A glycine sits in a loop at this binding site, just past a helix that ends in three glutamates and a leucine, with a largely hydrophobic helical face nearby. The site belongs to CbI, a bacterial LysR-family regulator of the alkanesulfonate utilization operon, and the binder is a nanobody. Nothing here is measured at the bench: structures and effects on binding all come from a model.

Target sequence: MNFQQLKIIREAARQDYNLTEVANMLYTSQSGVSRHIRELEEELGIEIFIRRGKRLLGMTEPGKALLSIAERILNEAQ

Starting nanobody: QVQLQESGGGLVQAGGSLRLSCAASGNIQNIHYIGWYRQAPGKEREFVAAIFFFLAPIYADSVKGRFTISRDNAKNTVYLQMNSLKPEDTAVYYCASGKSKYWGQGTQVTVSS

Structure prediction before any mutation:
């Protein structure tokens, strides 16, 4: 788990789960954003987002728990 | 594959305490999250508490300050210590990993007034 992955989780919630907008806001590619999300899900053993195909519809309950933690970590790092 | 088994439910008076256990077996090396959920009759299953094994616990607002989630690595068990129980806490309690769609039989908690 790293700060870039946590920034991606926070930004996804801010951008209504539009990963193209997340990538734009974070100056990276949409495919890179998707890869970071999948790697974090594998590392933590959770599904963070509710999906329909490649589209993200919202957060799972474990995902909401992770978002709360990510916001605290990123606020402490500023 | 991971197997999770809930235990520790029972009947208790309002204001009392219970400790629930979620015992993990099988391929447990990759379990980094355990969540507790509950379902009362006629209601939807709701989140209670969760522990990421390397991060701080998270609680639903309705149980914060009364419930404590903890882990015993030696026993591969996650506990839910429930204090100051209320009749509204009456439910079947389930534990699950972060990717599990499997909901076992759970453990019944009944809090009498």
């Amino acid at each position: 788990m790293n700060f870039q992955q946590l920034k991606i989780i926070r930004e996804a919630a801010r951008q209504d789960y539009n990963l193209t907008e997340v990538a734009n806001m974070l100056y990276t590619s949409q495919s890179g954003v998707s890869r970071h999300i999948r790697e974090l899900e594998e590392e933590l053993g959770i599904e963070i987002f509710i999906r329909r195909g490649k589209r993200l519809l919202g957060m799972t309950e474990p995902g909401k728990a992770l978002l709360s933690i990510a916001e605290r970590i990123l606020n402490e790092a500023q | 594959q991971v197997q999770l088994q809930e235990s520790g439910g029972g009947l208790v008076q309002a204001g009392g305490s219970l400790r629930l256990s979620c015992a993990a077996s099988g391929n447990i090396q990759n379990i980094h999250y355990i969540g507790w959920y509950r379902q009362a009759p006629g209601k939807e299953r709701e989140f209670v508490a969760a522990i990421f094994f390397f991060l701080a616990p998270i609680y639903a607002d309705s149980v914060k300050g009364r419930f404590t989630i903890s882990r015993d690595n030696a026993k591969n068990t996650v506990y839910l210590q429930m204090n100051s129980l209320k009749p509204e806490d009456t439910a079947v309690y389930y534990c699950a990993s972060g990717k599990s769609k499997y909901w076992g039989q759970g453990t019944q908690v009944t809090v009498s007034s």

Numbering runs sequentially along each chain, without an antibody scheme. Every mutation is in the nanobody, and each variant is built on and compared with the incumbent, the best design so far.

## Position 52

Problem: Phe52 in CDR2 rests against the target's Ile46, Ala65, Leu66 and Ile69. What does Phe52Leu do?

Solution: It is predicted to impair binding, and the starting design stays. The model cannot place this variant reliably; in this setting, leucine may be too small to span those four residues.

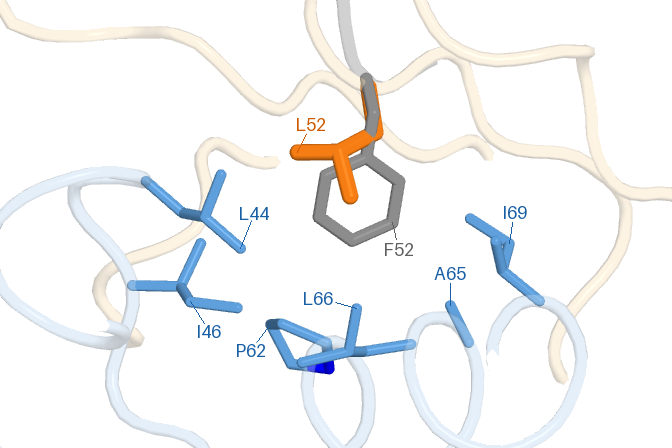
Phe52Leu near target Ile46, Ala65, Leu66 and Ile69, with the old side chain gray, the new one orange and the target's residues blue. Here and below, any dashes link polar atoms that lie close in one sampled model; some don't hold up in repeat predictions, and the text doesn't count them.

## Mutations across the CDRs

Problem: In CDR1, His32 hydrogen-bonds to the target's Glu43 backbone and touches Leu44, while Tyr33 lies against Ile46 and Pro62. Phe53 has no steady partner, and Gly98 grazes the target around Gly45. How does His32Lys + Tyr33Met + Phe53Lys + Gly98Asn fare?

Solution: It outperforms in silico and becomes the incumbent. The pose shifts: Lys32 hydrogen-bonds to the target's Glu42 backbone and touches Gly45, and Met33 covers Gly45 and Ile46. Phe52 trades the target's Ala65, Leu66 and Ile69 for Leu44, while Lys53 and Asn98 make little or no contact. Added positive charge may suit this acidic site, but no single mutation can be credited.

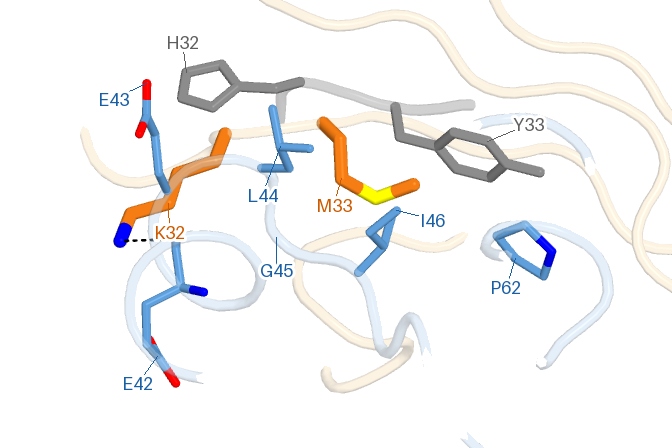
His32Lys and Tyr33Met beside target Glu42, Glu43, Gly45 and Ile46.

## Arginine in CDR2

Problem: Leu55 contacts the target's Met1 and Leu44, and Pro57 brushes Ile69. What comes of Leu55Arg + Pro57Leu?

Solution: The variant is expected to be a much weaker binder, with no dependable pose. A charge among hydrophobic partners could be responsible, as could losing proline's rigidity.

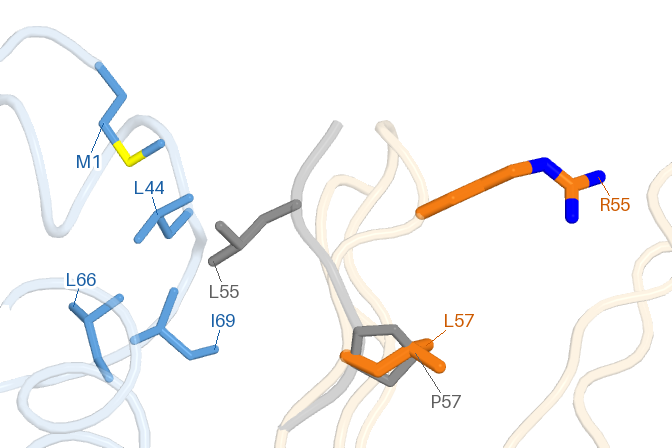
Leu55Arg + Pro57Leu, laid onto the incumbent's pose, near target Met1, Leu44 and Ile69.

## Positions 33, 52, 58 and 98

Problem: Met33 covers the target's Gly45 and Ile46, Phe52 meets Leu44 and Ile46, Ile58 sits on Pro62 and Ala65, and Asn98 skims Gly45. What about Met33Asn + Phe52Met + Ile58Leu + Asn98His?

Solution: By the model, it is far less likely to bind, and its placement is uncertain. Polar asparagine may be a poor cover for the target's Ile46, though the four effects cannot be separated.

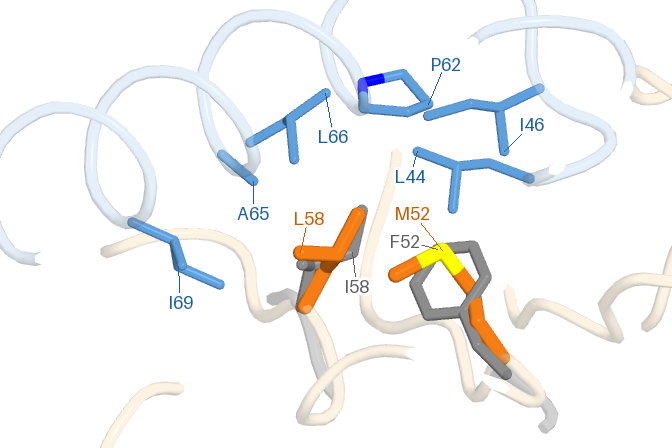
Ile58Leu and Phe52Met near target Leu44, Ile46, Pro62 and Ala65.

## Alanine and aspartate

Problem: Phe52 leans on the target's Leu44 and Ile46, while Tyr59 only just reaches Ala65. How does Phe52Ala + Tyr59Asp compare?

Solution: The pair is predicted to be strongly deleterious, and no clear pose emerges. Alanine may leave a gap, and aspartate brings negative charge toward an acidic site.

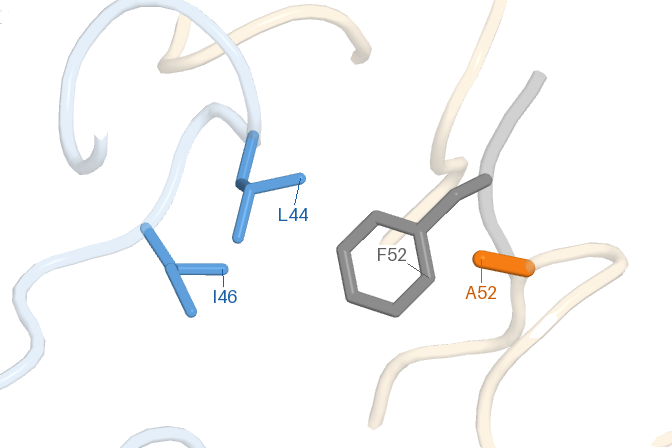
Phe52Ala beside target Leu44 and Ile46.

## CDR2 together with Lys99

Problem: Lys99 in CDR3 forms a salt bridge with the target's Glu42 and a backbone-to-backbone hydrogen bond with Gly45, also touching Glu41, Ile46 and Glu47. Phe52 meets the target's Leu44 and Ile46; Pro57 and Tyr59 graze Ile69 and Ala65. What does Phe52Tyr + Pro57Val + Tyr59Asn + Lys99Ser do?

Solution: It underperforms badly in silico, without a trustworthy pose. Serine cannot form that salt bridge, which is one plausible cause among four mutations.

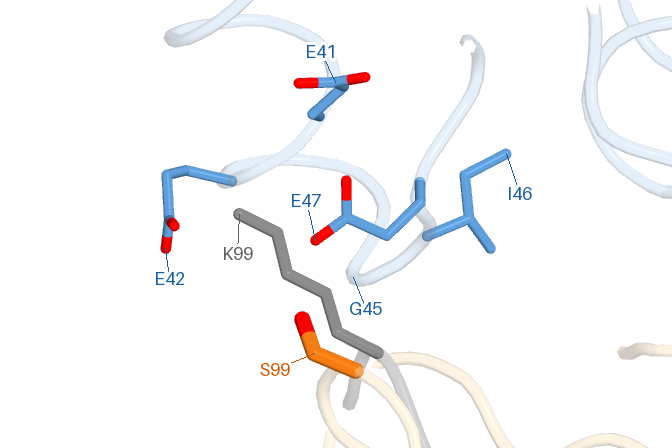
Lys99Ser, laid onto the incumbent's pose, near target Glu41, Glu42, Gly45, Ile46 and Glu47.

## A ring at 33

Problem: Met33 lies across the target's Gly45 and Ile46. What happens with Met33Phe?

Solution: This one mutation is predicted to impair binding severely, leaving the pose unresolved. Tyrosine sat here in the starting design, but the shifted pose may need a flexible chain against the target's loop.

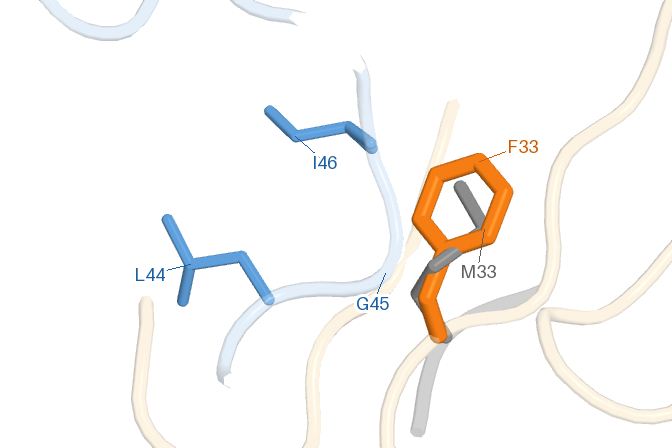
Met33Phe beside target Leu44, Gly45 and Ile46.

## Positions 55 and 57

Problem: Leu55 nestles against the target's Met1 and Leu44, with Pro57 glancing off Ile69. How does Leu55Phe + Pro57Leu fare?

Solution: A much weaker binder is expected, again with no reliable placement. Both variants containing Pro57Leu fare poorly, which casts suspicion on it, although the ring at 55 could also be too bulky.

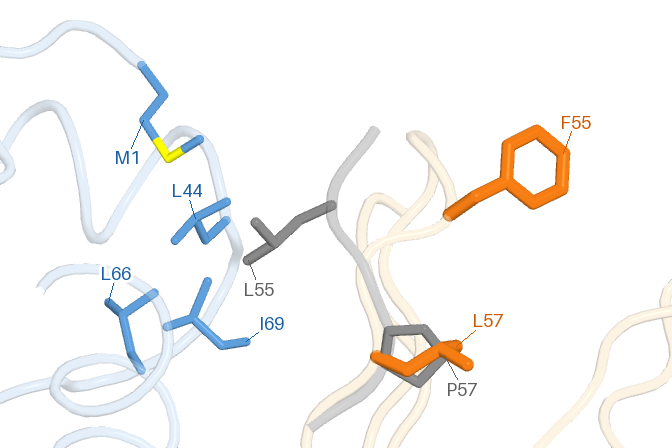
Leu55Phe + Pro57Leu, laid onto the incumbent's pose, near target Met1, Leu44 and Ile69.

## Isoleucine at 52

Problem: Phe52 presses its ring against the target's Leu44 and Ile46. What does Phe52Ile change?

Solution: It is predicted to be neutral, so the incumbent stays. Ile52 keeps both contacts, suggesting that this pose does not need a ring here.

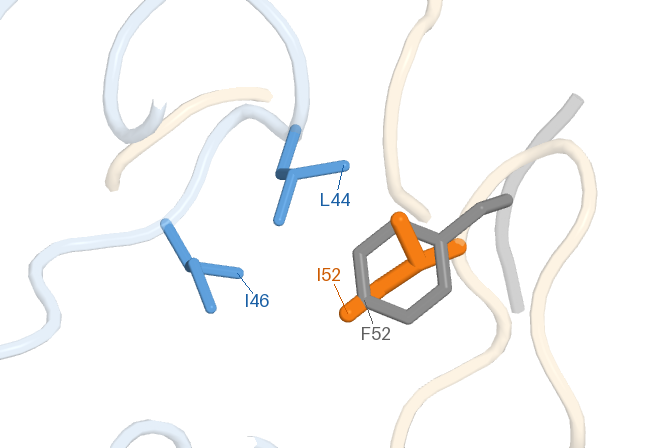
Phe52Ile beside target Leu44 and Ile46.

## Two leucines

Problem: Phe52 contacts the target's Leu44 and Ile46, and Ile58 contacts Pro62 and Ala65. What comes of Phe52Leu + Ile58Leu?

Solution: The variant is expected to be a much stronger binder and takes over as incumbent. Leu52 only brushes its partners, Leu58 keeps both, and Leu55 moves from the target's Leu44 to Ile69. These contacts hardly explain the gain. Each mutation has appeared in a poorer variant, so context evidently matters.

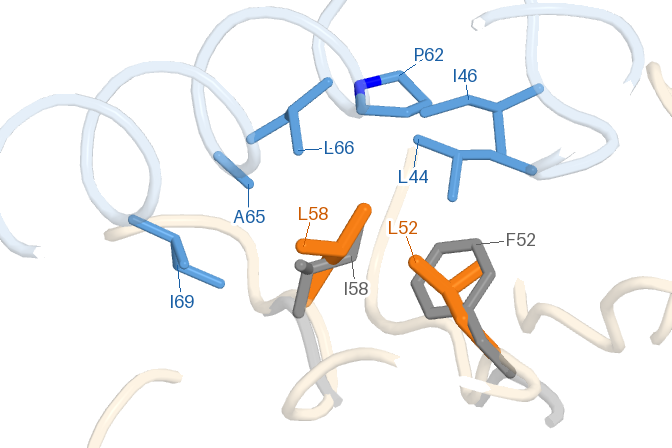
Phe52Leu + Ile58Leu near target Leu44, Ile46, Pro62 and Ala65.

## Glycine at 32

Problem: Lys32 now forms both a salt bridge and a hydrogen bond with the target's Glu42, and touches Gly45. What does Lys32Gly do?

Solution: Binding becomes far less likely, by the model, which settles on no pose. Glycine removes the charged side chain and may loosen CDR1, so lysine probably acts as an anchor.

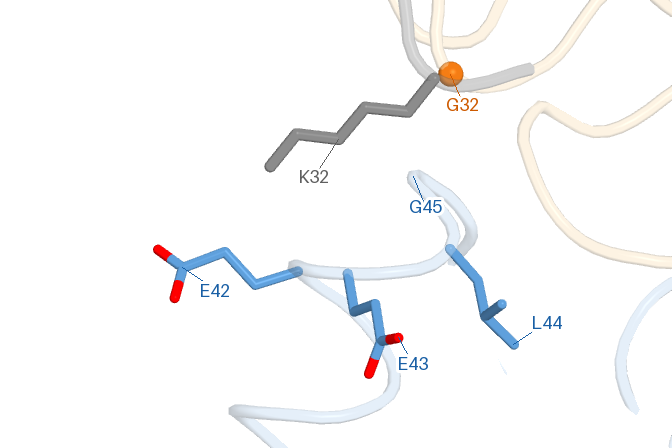
Lys32Gly near target Glu42, Glu43 and Gly45.

## A hydroxyl at 54

Problem: Phe54 has no lasting contact with the target. How does Phe54Tyr compare?

Solution: It performs about equally in silico and is not kept. Tyr54 just grazes the target's Glu43, probably too lightly to matter.

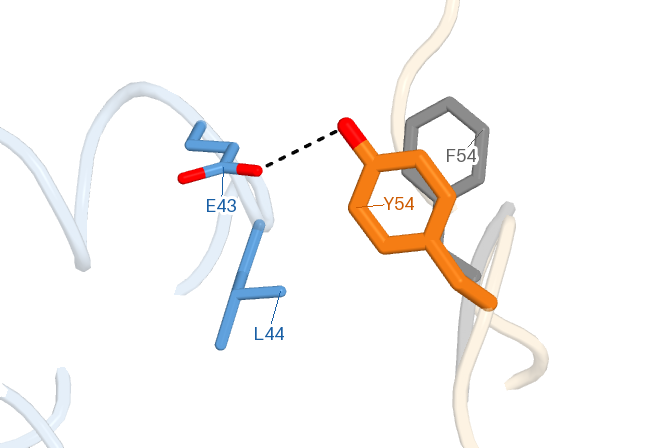
Phe54Tyr near target Glu43 and Leu44.

## Positions 58 and 59

Problem: Leu58 sits on the target's Pro62 and Ala65, and Tyr59 skims Ala65. What about Leu58Met + Tyr59Lys?

Solution: The pair is predicted to be deleterious. Met58 adds the target's Leu66 to its partners, Lys59 holds no steady contact, and Leu55 swaps Ile69 for Leu44. Methionine may fit less snugly despite its reach, or tyrosine may be missed.

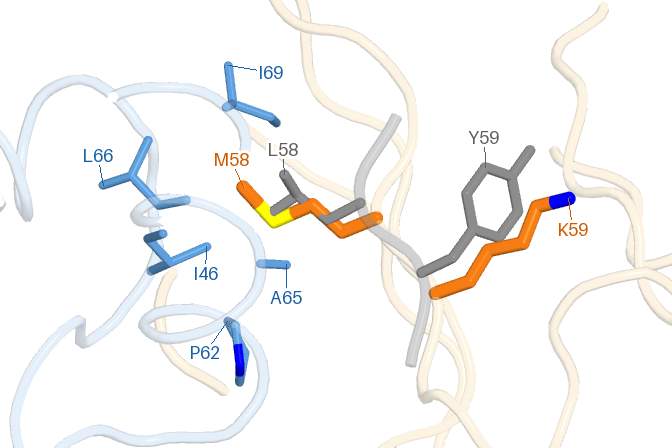
Leu58Met + Tyr59Lys near target Pro62, Ala65 and Leu66.

## Positions 54 and 56

Problem: Phe54 lacks a steady partner, and Ala56 lightly touches the target's Ile69. What does Phe54Tyr + Ala56Leu do?

Solution: Predicted binding is about unchanged, and the incumbent remains. Tyr54 hydrogen-bonds to the target's Glu43, Leu56 meets Ile69, and Leu52 and Leu58 gain contacts, while Leu55 loses Ile69. Extra contacts need not improve a prediction.

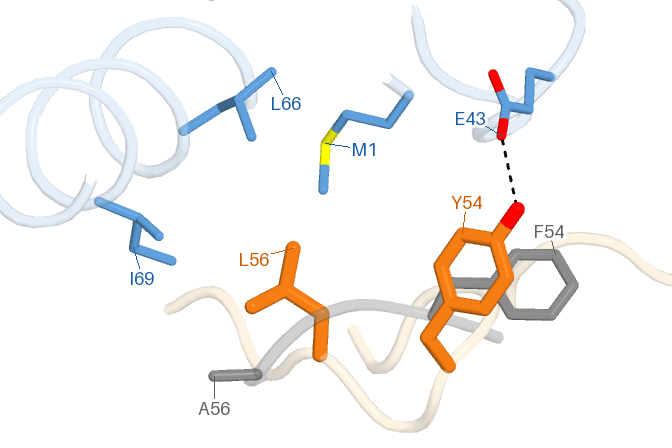
Phe54Tyr + Ala56Leu near target Glu43 and Ile69.

## Prolines and isoleucines

Problem: Leu55 contacts the target's Met1 and Ile69. Leu52 grazes Leu44 and Ile46 on the target, as Pro57 does Ile69 and Tyr59 does Ala65. How does Leu52Pro + Leu55Ile + Pro57Ile + Tyr59Pro fare?

Solution: It underperforms by a wide margin in silico. Pro52 touches the target's Leu44, Ile55 meets Met1 and Leu44, and Leu58 gains Leu66. Contacts do not account for the drop; relocating prolines may strain CDR2.

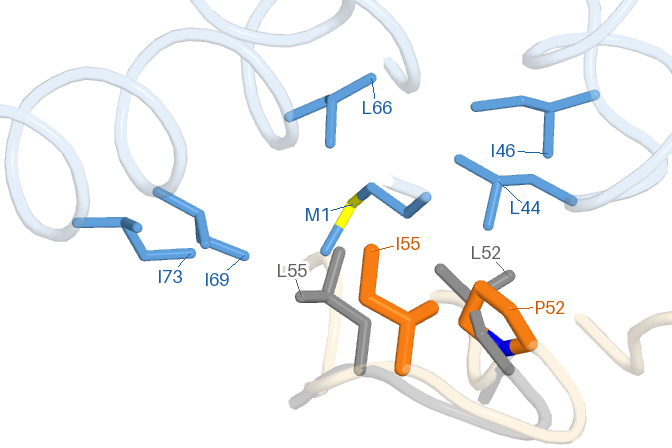
Leu55Ile and Leu52Pro near target Met1, Leu44, Ile46 and Ile69.

## Proline in CDR3

Problem: Ser100 makes no steady contact with the target. What does Ser100Pro do?

Solution: It is predicted to improve binding and is kept. Pro100 has no steady partner either, and Lys99 loses its packing against the target's Gly45 and Ile46. The contacts leave the gain unexplained, though proline may stiffen CDR3.

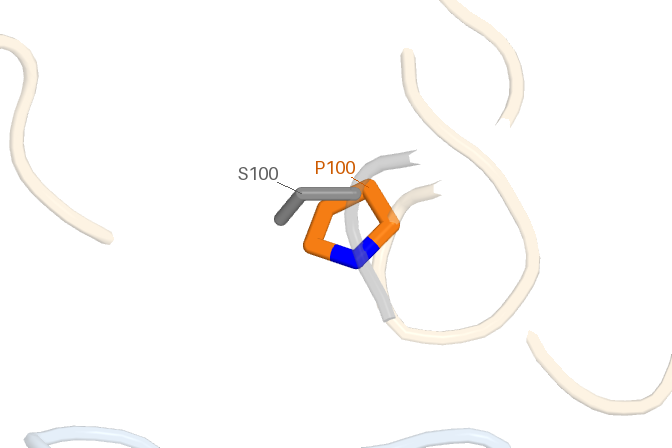
Ser100Pro, with no target residue close enough to be drawn.

## What the target wants

The best design carries His32Lys + Tyr33Met + Phe52Leu + Phe53Lys + Ile58Leu + Gly98Asn + Ser100Pro. It is expected to be a much stronger binder than the start, and its interface is modelled with confidence.

Final nanobody: QVQLQESGGGLVQAGGSLRLSCAASGNIQNIKMIGWYRQAPGKEREFVAAILKFLAPLYADSVKGRFTISRDNAKNTVYLQMNSLKPEDTAVYYCASNKPKYWGQGTQVTVSS

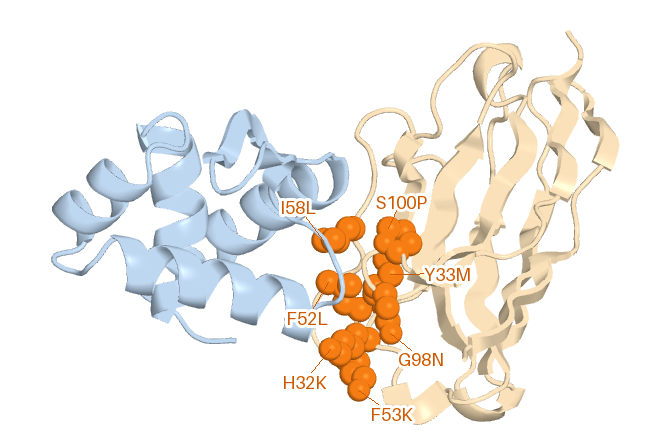
The final complex, target pale blue and binder pale orange, with side chains that differ from the start as orange spheres.

Along the target's acidic helix end and loop, the predictions favor Lys32 pairing with Glu42, flexible Met33 over Gly45 and Ile46, and Lys99 bonding backbone to backbone with Gly45 while touching Glu47, followed by proline at 100. Phe54 rests on the target's Glu43, and tyrosine appears to serve about as well.

On the hydrophobic side, they favor Leu55 against the target's Met1 and Leu44, Leu58 against Pro62 and Ala65, and framework Phe47 against Glu61 and Pro62. Position 52 does best with leucine when 58 is also leucine.

The predictions argue against glycine at 32 and phenylalanine at 33. Replacing Pro57, Tyr59 or Lys99 also looks risky, though each is changed only alongside other mutations.